Engineer: The target is dihydrofolate reductase from Mycoplasmatota: MINLIWAWDINRLIGSNQDLPWYYPEDLKYFKAVTLNKTVLMGRKTLDSILKRNKKPLPSRKNVVLSHQENVHDDVETIHDLKKYLLTHPNEDIFVIGGKSIFEQSIQYADKLYITEILKSYQGDIYLNDIDLSAFTLVSKTCQDDLCFCIYERKTTR

The starting minibinder is: SELLEKLHFGKALTPDEIRELEEKYNFDYEAFKEAFYKENGPDEDPAELMKDIYYKLMDKMGYL

Here is the predicted structure of the unmutated complex.
Amino acid sequence: MINLIWAWDINRLIGSNQDLPWYYPEDLKYFKAVTLNKTVLMGRKTLDSILKRNKKPLPSRKNVVLSHQENVHDDVETIHDLKKYLLTHPNEDIFVIGGKSIFEQSIQYADKLYITEILKSYQGDIYLNDIDLSAFTLVSKTCQDDLCFCIYERKTTR
Amino acid sequence: SELLEKLHFGKALTPDEIRELEEKYNFDYEAFKEAFYKENGPDEDPAELMKDIYYKLMDKMGYL
């Protein structure tokens, strides 16, 4: 199953290269709970941000990075072809975790979207303005305080 | 909490907040600070120390 997961504010801001502009530890807990023991697939900049702060790849998940370079990190699988990986691992639960370019490239293959909607406006520099959700139906929305945890499923065609 | 939010944004802690960090979160602030500057150099931005503490605590509490 191919999944995308992100959080965005009311302006579709998804963050900054190194740090999140918001403080919502409940979203960190949610992200972990959804992705735990699954595959997390990311671009190089997202991996670098994780390594800077966590000092290690995400624990208890298979970490996969899309890069043109070989052997980016000893505990992370490096791949060179996003489409090939997504289509050759049908029995794997894959979560695309960022960044912007990887979300844009992978959404056409996604079965589900896990989107945390942050009901405030923040300042940052990375936006998902060009993401089109029209191929997906909202199937779950759970709100608490400033957060709504949304799940979308790809529409079935007749 | 105000302490965790300050750490996340790299803000300086008061002496009382350092004591809270050590007591509530069982965190050795001086040891971590010493290791941080040894690894990154004595002139590294204190905000980076605070952010690294934040993510260390998030890991210890099982948020990562």

All structures and binding changes here are computed predictions, not measurements.

The first trial is Asp16→Glu + Leu64→Ile. The binder's Asp16, in helix 2, has no steady target contact, while Leu64, ending its tail, makes a backbone hydrogen bond to target Arg61. What does the pair do to the interaction?

Analyst: It is predicted to tighten it, and this variant becomes the incumbent. Ile64 keeps the hydrogen bond and also rests against target Pro59, while Glu16 still makes no lasting contact. That suggests the tail is responsible, though neither substitution is tested alone.

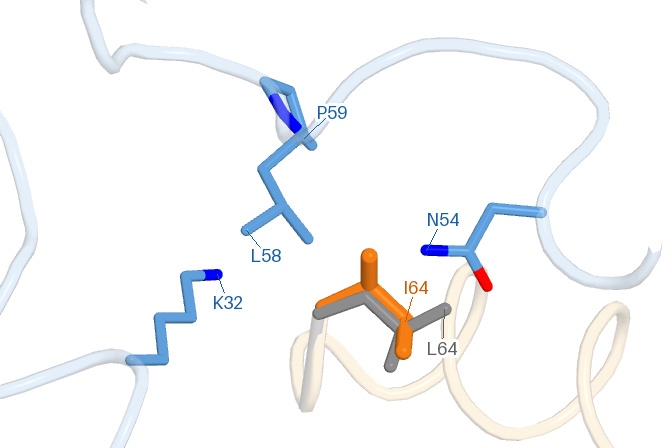
Leu64→Ile near target Lys32, Asn54, Leu58 and Pro59, with the old side chain gray, the new one orange and target residues blue. Each close-up shows one of several predicted models, with close polar atoms joined by dashes; some don't hold up in repeat predictions, and the text doesn't count them.

Engineer: In the binder's helix 1, Phe9 lies against target Pro21, Trp22 and Tyr23. Would you expect Phe9→Ala to loosen the hold?

Analyst: Yes, the modelled hold loosens. Ala9 has no stable contact, and although binder His8 now leans on target Trp22, that apparently cannot replace a broad aromatic ring covering this loop.

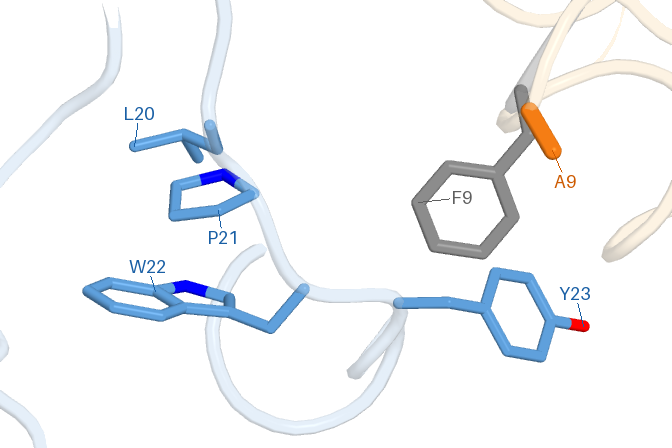
Phe9→Ala beside target Leu20, Pro21, Trp22 and Tyr23.

Engineer: In the binder's helix 4, Glu48 forms salt bridges with target Lys52 and Arg53, and binder Tyr55 lies against that arginine. Assume Glu48→Tyr + Tyr55→Thr is introduced. Is binding predicted to drop?

Analyst: Yes, it is predicted to drop sharply. The variant cannot be placed reliably on the target, so its contacts are unknown. Removing both an acid and a ring from around target Arg53 may be the cause, but their shares cannot be separated.

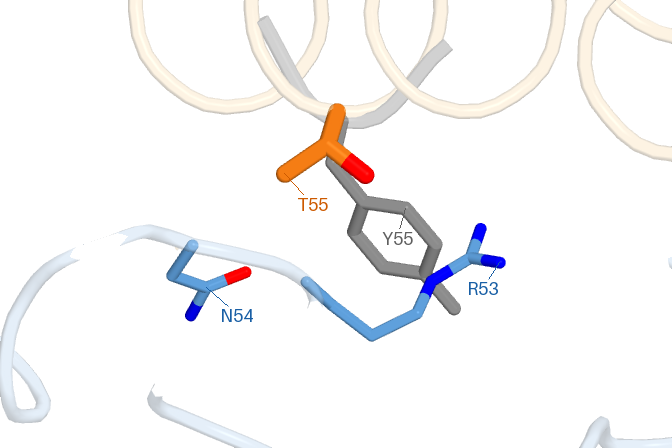
Tyr55→Thr beside target Arg53 and Asn54.

Engineer: The binder's Leu4, in helix 1, touches target Tyr23. Does Leu4→Ser make the binder stickier?

Analyst: No, it is predicted to be less sticky. Ser4 still touches that tyrosine and hydrogen-bonds to it. Backbone-mediated hydrogen bonds also appear from binder Ser1 to target Tyr23 and from binder His8 to target Leu20. Leucine's nonpolar fit is probably worth more than these bonds, which must compete with water.

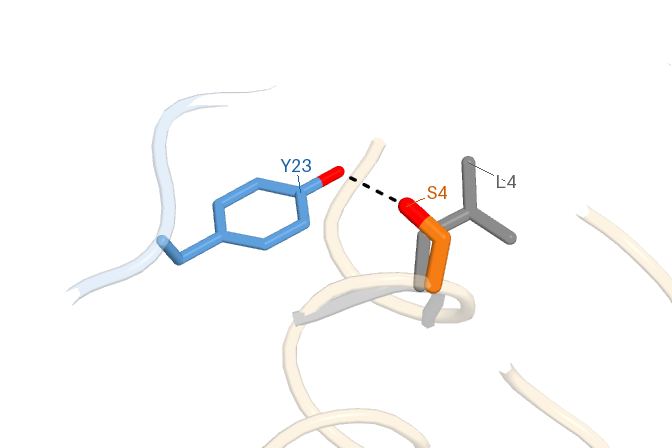
Leu4→Ser next to target Tyr23.

Engineer: In the binder's tail, Tyr63 contacts target Pro25 and Lys29, and binder Ile64 contacts target Pro59 and Arg61. Is Tyr63→Phe + Ile64→Leu a poorer binder than the incumbent?

Analyst: Yes, a poorer one by prediction. Phe63 keeps target Pro25 but loses Lys29, and Leu64 keeps its backbone bond to target Arg61 but loses Pro59. The missing hydroxyl, the return to leucine or both could account for it.

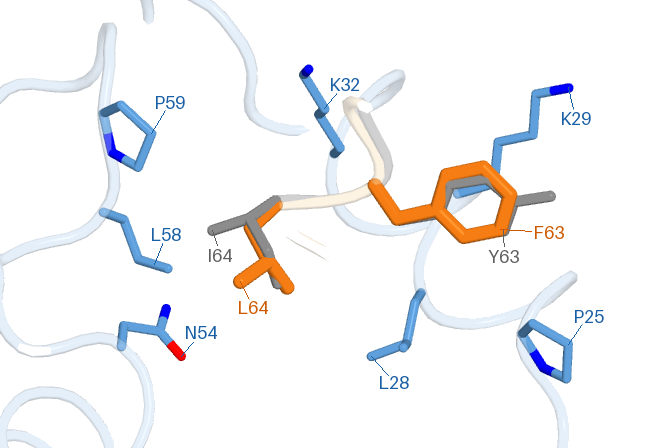
Tyr63→Phe + Ile64→Leu among target residues including Pro25, Lys29 and Pro59.

Engineer: Say what Tyr63→Leu alone does to the interaction, replacing the ring that meets target Pro25 and Lys29.

Analyst: It loosens the computed interaction. Leu63 loses both contacts and only grazes target Leu28 and Lys32, while binder Leu4 comes off target Tyr23. Leucine likely lacks the reach and flat face that tyrosine offers here.

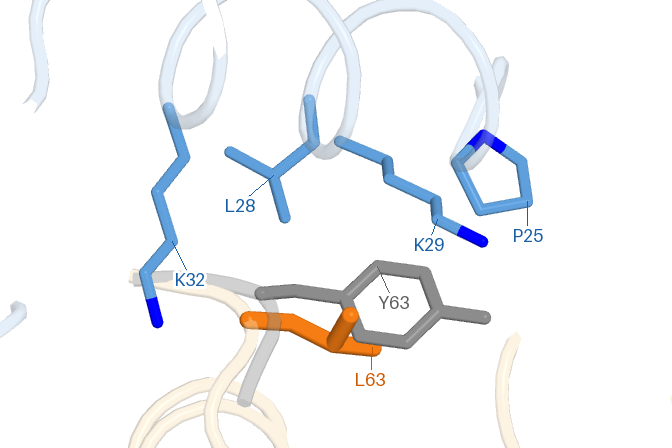
Tyr63→Leu near target Pro25, Leu28, Lys29 and Lys32.

Engineer: Glu48→Asp changes the acid that pairs with target Lys52 and Arg53. Would you expect a looser hold?

Analyst: Yes, it is expected to loosen. Asp48 bridges only to target Arg53. The charge is the same, but the side chain is one carbon shorter, which seems too short to serve both partners.

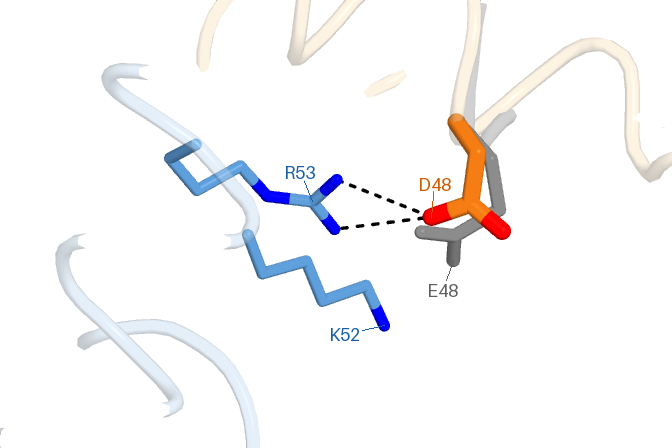
Glu48→Asp beside target Lys52 and Arg53.

Engineer: Suppose Phe9→Asn replaces the ring lying on target Pro21, Trp22 and Tyr23. Does predicted binding fall?

Analyst: Yes, it is predicted to fall. Asn9 finds no steady partner. Binder His8 gains contact with target Trp22 and a hydrogen bond to the backbone of target Leu20, and binder Ser1 gains a backbone bond to target Tyr23. As with alanine, the neighbours' gains appear not to repay the lost nonpolar surface.

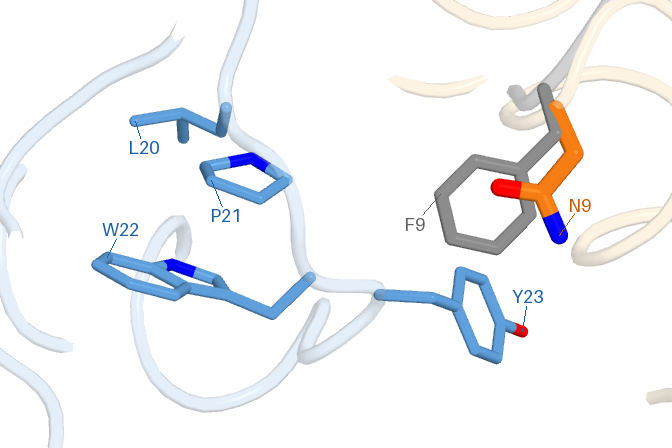
Phe9→Asn alongside target Leu20, Pro21, Trp22 and Tyr23.

Engineer: Back at the glutamate bridging target Lys52 and Arg53, does Glu48→Ala make the binder stickier?

Analyst: No, less sticky in the prediction. Ala48 makes no lasting contact, and target Arg53 also loses its salt bridge with binder Asp52 and its contact with binder Lys51. That separates two positive charges, but apparently not to any net benefit. Glu48 may help position the arginine for the rest of helix 4.

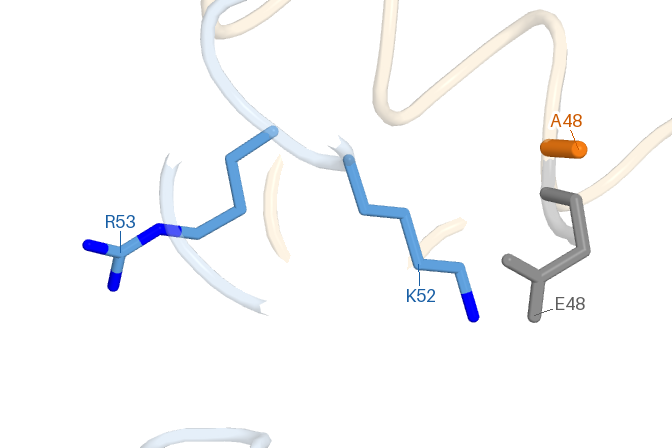
Glu48→Ala near target Lys52 and Arg53.

Engineer: Leu4→Met + Phe9→Leu changes two residues that touch target Tyr23, the latter also covering target Pro21 and Trp22. Is this a poorer binder than the incumbent?

Analyst: Yes, it is modelled as a far poorer one. Met4 still meets the tyrosine, but Leu9 merely brushes target Pro21. This fits the idea that position 9 needs a ring as well as hydrophobicity, although the methionine may contribute to the loss.

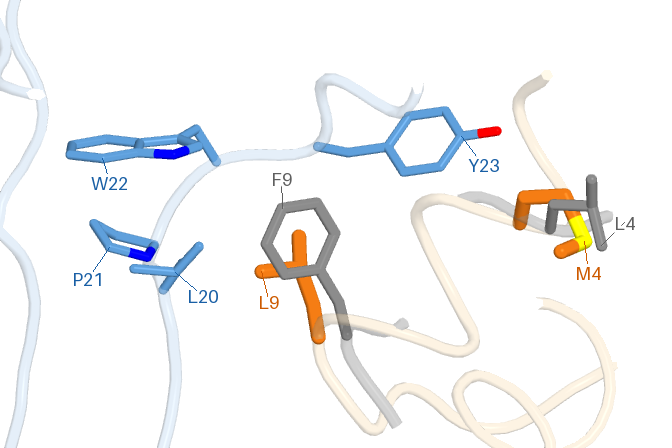
Leu4→Met + Phe9→Leu beside target Leu20, Pro21, Trp22 and Tyr23.

Engineer: The binder's Tyr54 reaches target Tyr23 from helix 4. What does Tyr54→Leu do to the interaction?

Analyst: It is predicted to loosen it greatly. Leu54 still touches target Tyr23, but the binder shifts. Its Glu5 loses target Tyr23, and its Phe9 loses target Trp22 and Tyr23. I infer that Tyr54 helps set the docking position that lets helix 1 meet this loop.

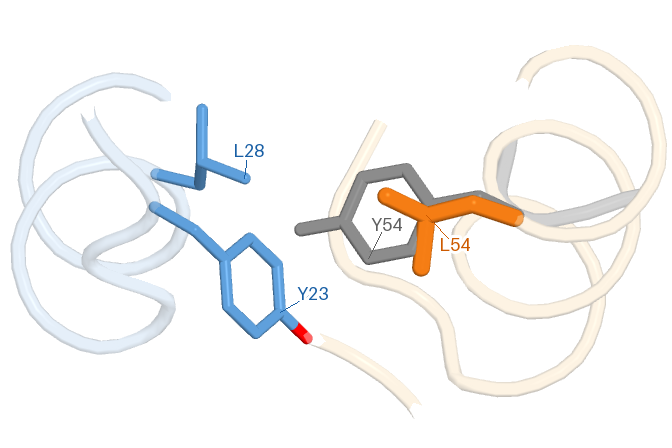
Tyr54→Leu near target Tyr23 and Leu28.

Engineer: The binder's Tyr54 and Tyr55 rest on target Tyr23 and Arg53, respectively. Would you expect Tyr54→Phe + Tyr55→Arg to loosen the hold?

Analyst: Yes, the predicted hold is much looser, with no dependable bound arrangement to inspect. Arg55 might be repelled by target Arg53, and Phe54 lacks a hydroxyl, but this trial cannot tell which matters.

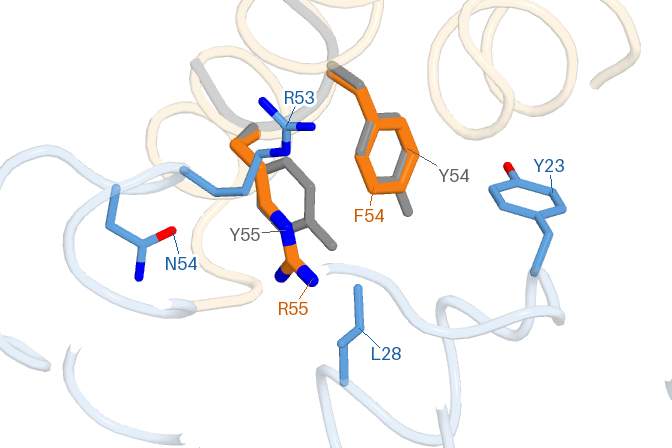
Tyr54→Phe + Tyr55→Arg with target Tyr23, Leu28, Arg53 and Asn54.

Engineer: The binder's Asp52, in helix 4, forms salt bridges with target Arg53 and Lys55, and its Ile64 meets target Pro59 and Arg61. With Asp52→Asn + Ile64→Val, is binding predicted to drop?

Analyst: Yes, it is predicted to drop. Asn52 trades both salt bridges for a hydrogen bond to target Lys55. Val64 keeps the earlier contacts and adds a backbone bond to target Lys32. The lost negative charge is the likelier cause, though it is not isolated.

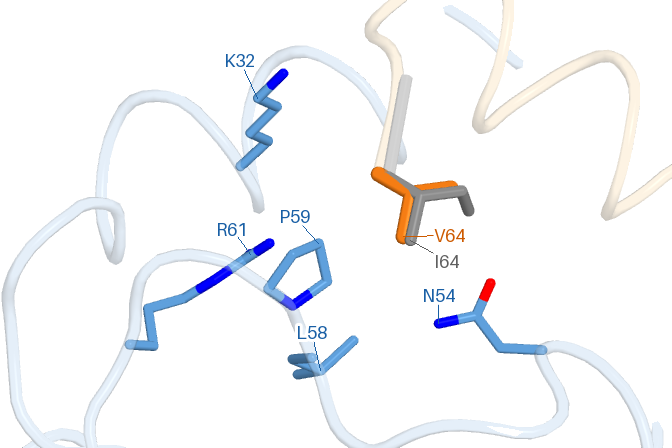
Ile64→Val among target Lys32, Asn54, Leu58, Pro59 and Arg61.

Engineer: In helix 4, binder Asp59 forms a salt bridge with target Lys56, while binder Tyr54 touches target Tyr23. Does Tyr54→Ile + Asp59→Trp make the binder stickier?

Analyst: No, it is computed to be much less sticky, and its placement is too uncertain to give contacts. Losing the ring at 54 is plausibly costly, as with leucine, and swapping an acid for bulky tryptophan could add to that.

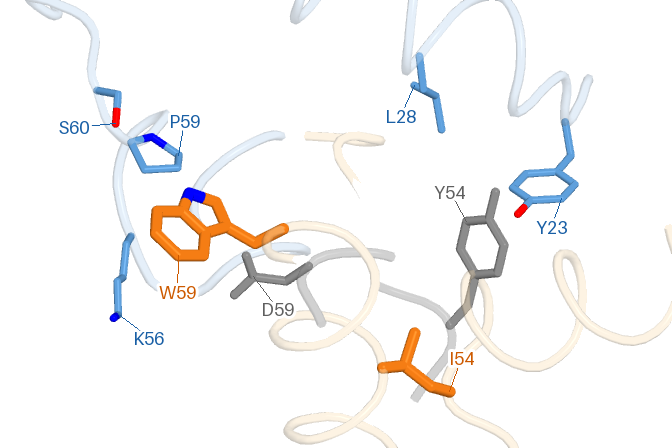
Tyr54→Ile + Asp59→Trp near target Tyr23, Leu28, Lys56, Pro59 and Ser60.

Engineer: The binder's Ile64 sits against target Pro59, with a backbone bond to target Arg61. Is the Ile64→Phe variant a poorer binder than the incumbent?

Analyst: No, it is predicted to be a better binder, and it becomes the incumbent, with Glu16 retained. Phe64 keeps the backbone bond and lies against target Asn54 instead of Pro59. Binder His8 gains a hydrogen bond to the backbone of target Leu20, while binder Met58 leaves target Leu28. The larger ring may fill this site better, though the exchange of contacts does not settle the reason.

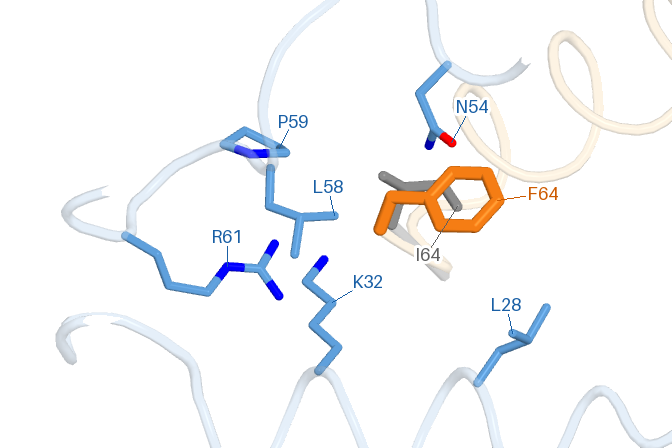
Ile64→Phe among target Leu28, Lys32, Asn54, Leu58, Pro59 and Arg61.

Engineer: In that incumbent, Leu4 still touches target Tyr23. Say what Leu4→Tyr does to the interaction.

Analyst: It loosens the modelled interaction a great deal. Tyr4 still touches target Tyr23, so the contacts do not explain the loss. Perhaps the ring is too bulky for a spot shared by several binder side chains.

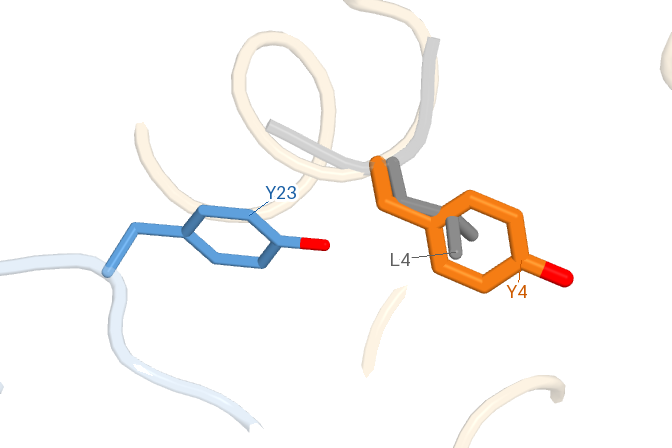
Leu4→Tyr next to target Tyr23.

Engineer: The binder's Ser1, at the chain's start, only skims target Tyr23. Its His8, in helix 1, lies against that tyrosine and hydrogen-bonds to the backbone of target Leu20 and Trp22. Would you expect Ser1→Ala + His8→Leu to loosen the hold?

Analyst: Yes, it is expected to loosen severely, and no trustworthy bound structure emerges. Leucine's side chain cannot make histidine's hydrogen bonds, which is a plausible cause, but an effect of Ala1 cannot be excluded.

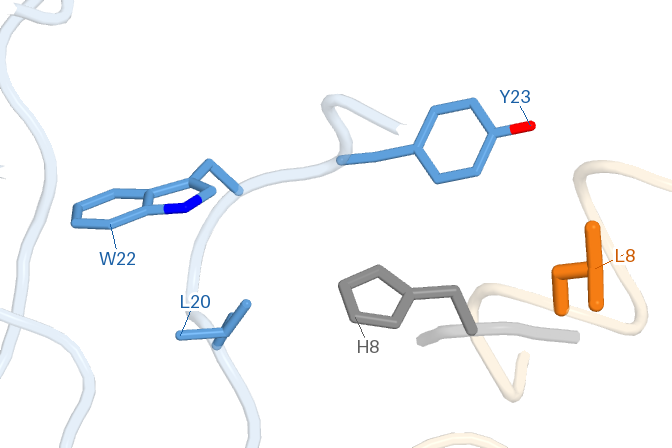
His8→Leu, laid onto the incumbent's pose, beside target Leu20, Trp22 and Tyr23.

Engineer: Which design is best overall?

Analyst: The one carrying Asp16→Glu + Leu64→Phe relative to the start. It is predicted to bind far better than the starting design, with a confidently modelled interface. Its sequence is: SELLEKLHFGKALTPEEIRELEEKYNFDYEAFKEAFYKENGPDEDPAELMKDIYYKLMDKMGYF

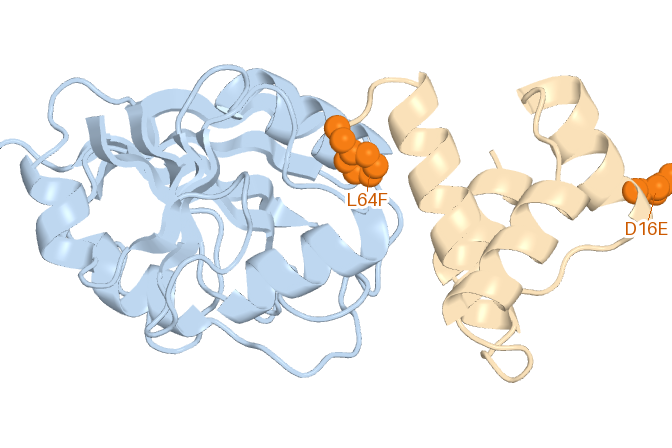
The final complex, with the target pale blue, the binder pale orange and side chains that differ from the start as orange spheres.

Engineer: What does this target want from a binder?

Analyst: Around the target loop from Leu20 to Tyr23, the predictions favor closely fitted side chains: binder rings at Phe9 and Tyr54, and leucine rather than serine or tyrosine at 4. Binder His8 supplies hydrogen bonds to that loop's backbone and looks worth keeping, though it is changed only in a pair.

Opposite the target's basic Lys52, Arg53, Lys55 and Lys56, they favor acids. Binder position 48 appears to need both the charge and the length of glutamate. The case for binder Asp52 and Asp59, and for the Tyr55 ring, rests on paired substitutions.

In the binder's tail, they favor tyrosine at 63 and phenylalanine at 64. They argue against replacing interface rings with smaller side chains, shortening or neutralizing Glu48, and giving up nonpolar fit for extra hydrogen bonds.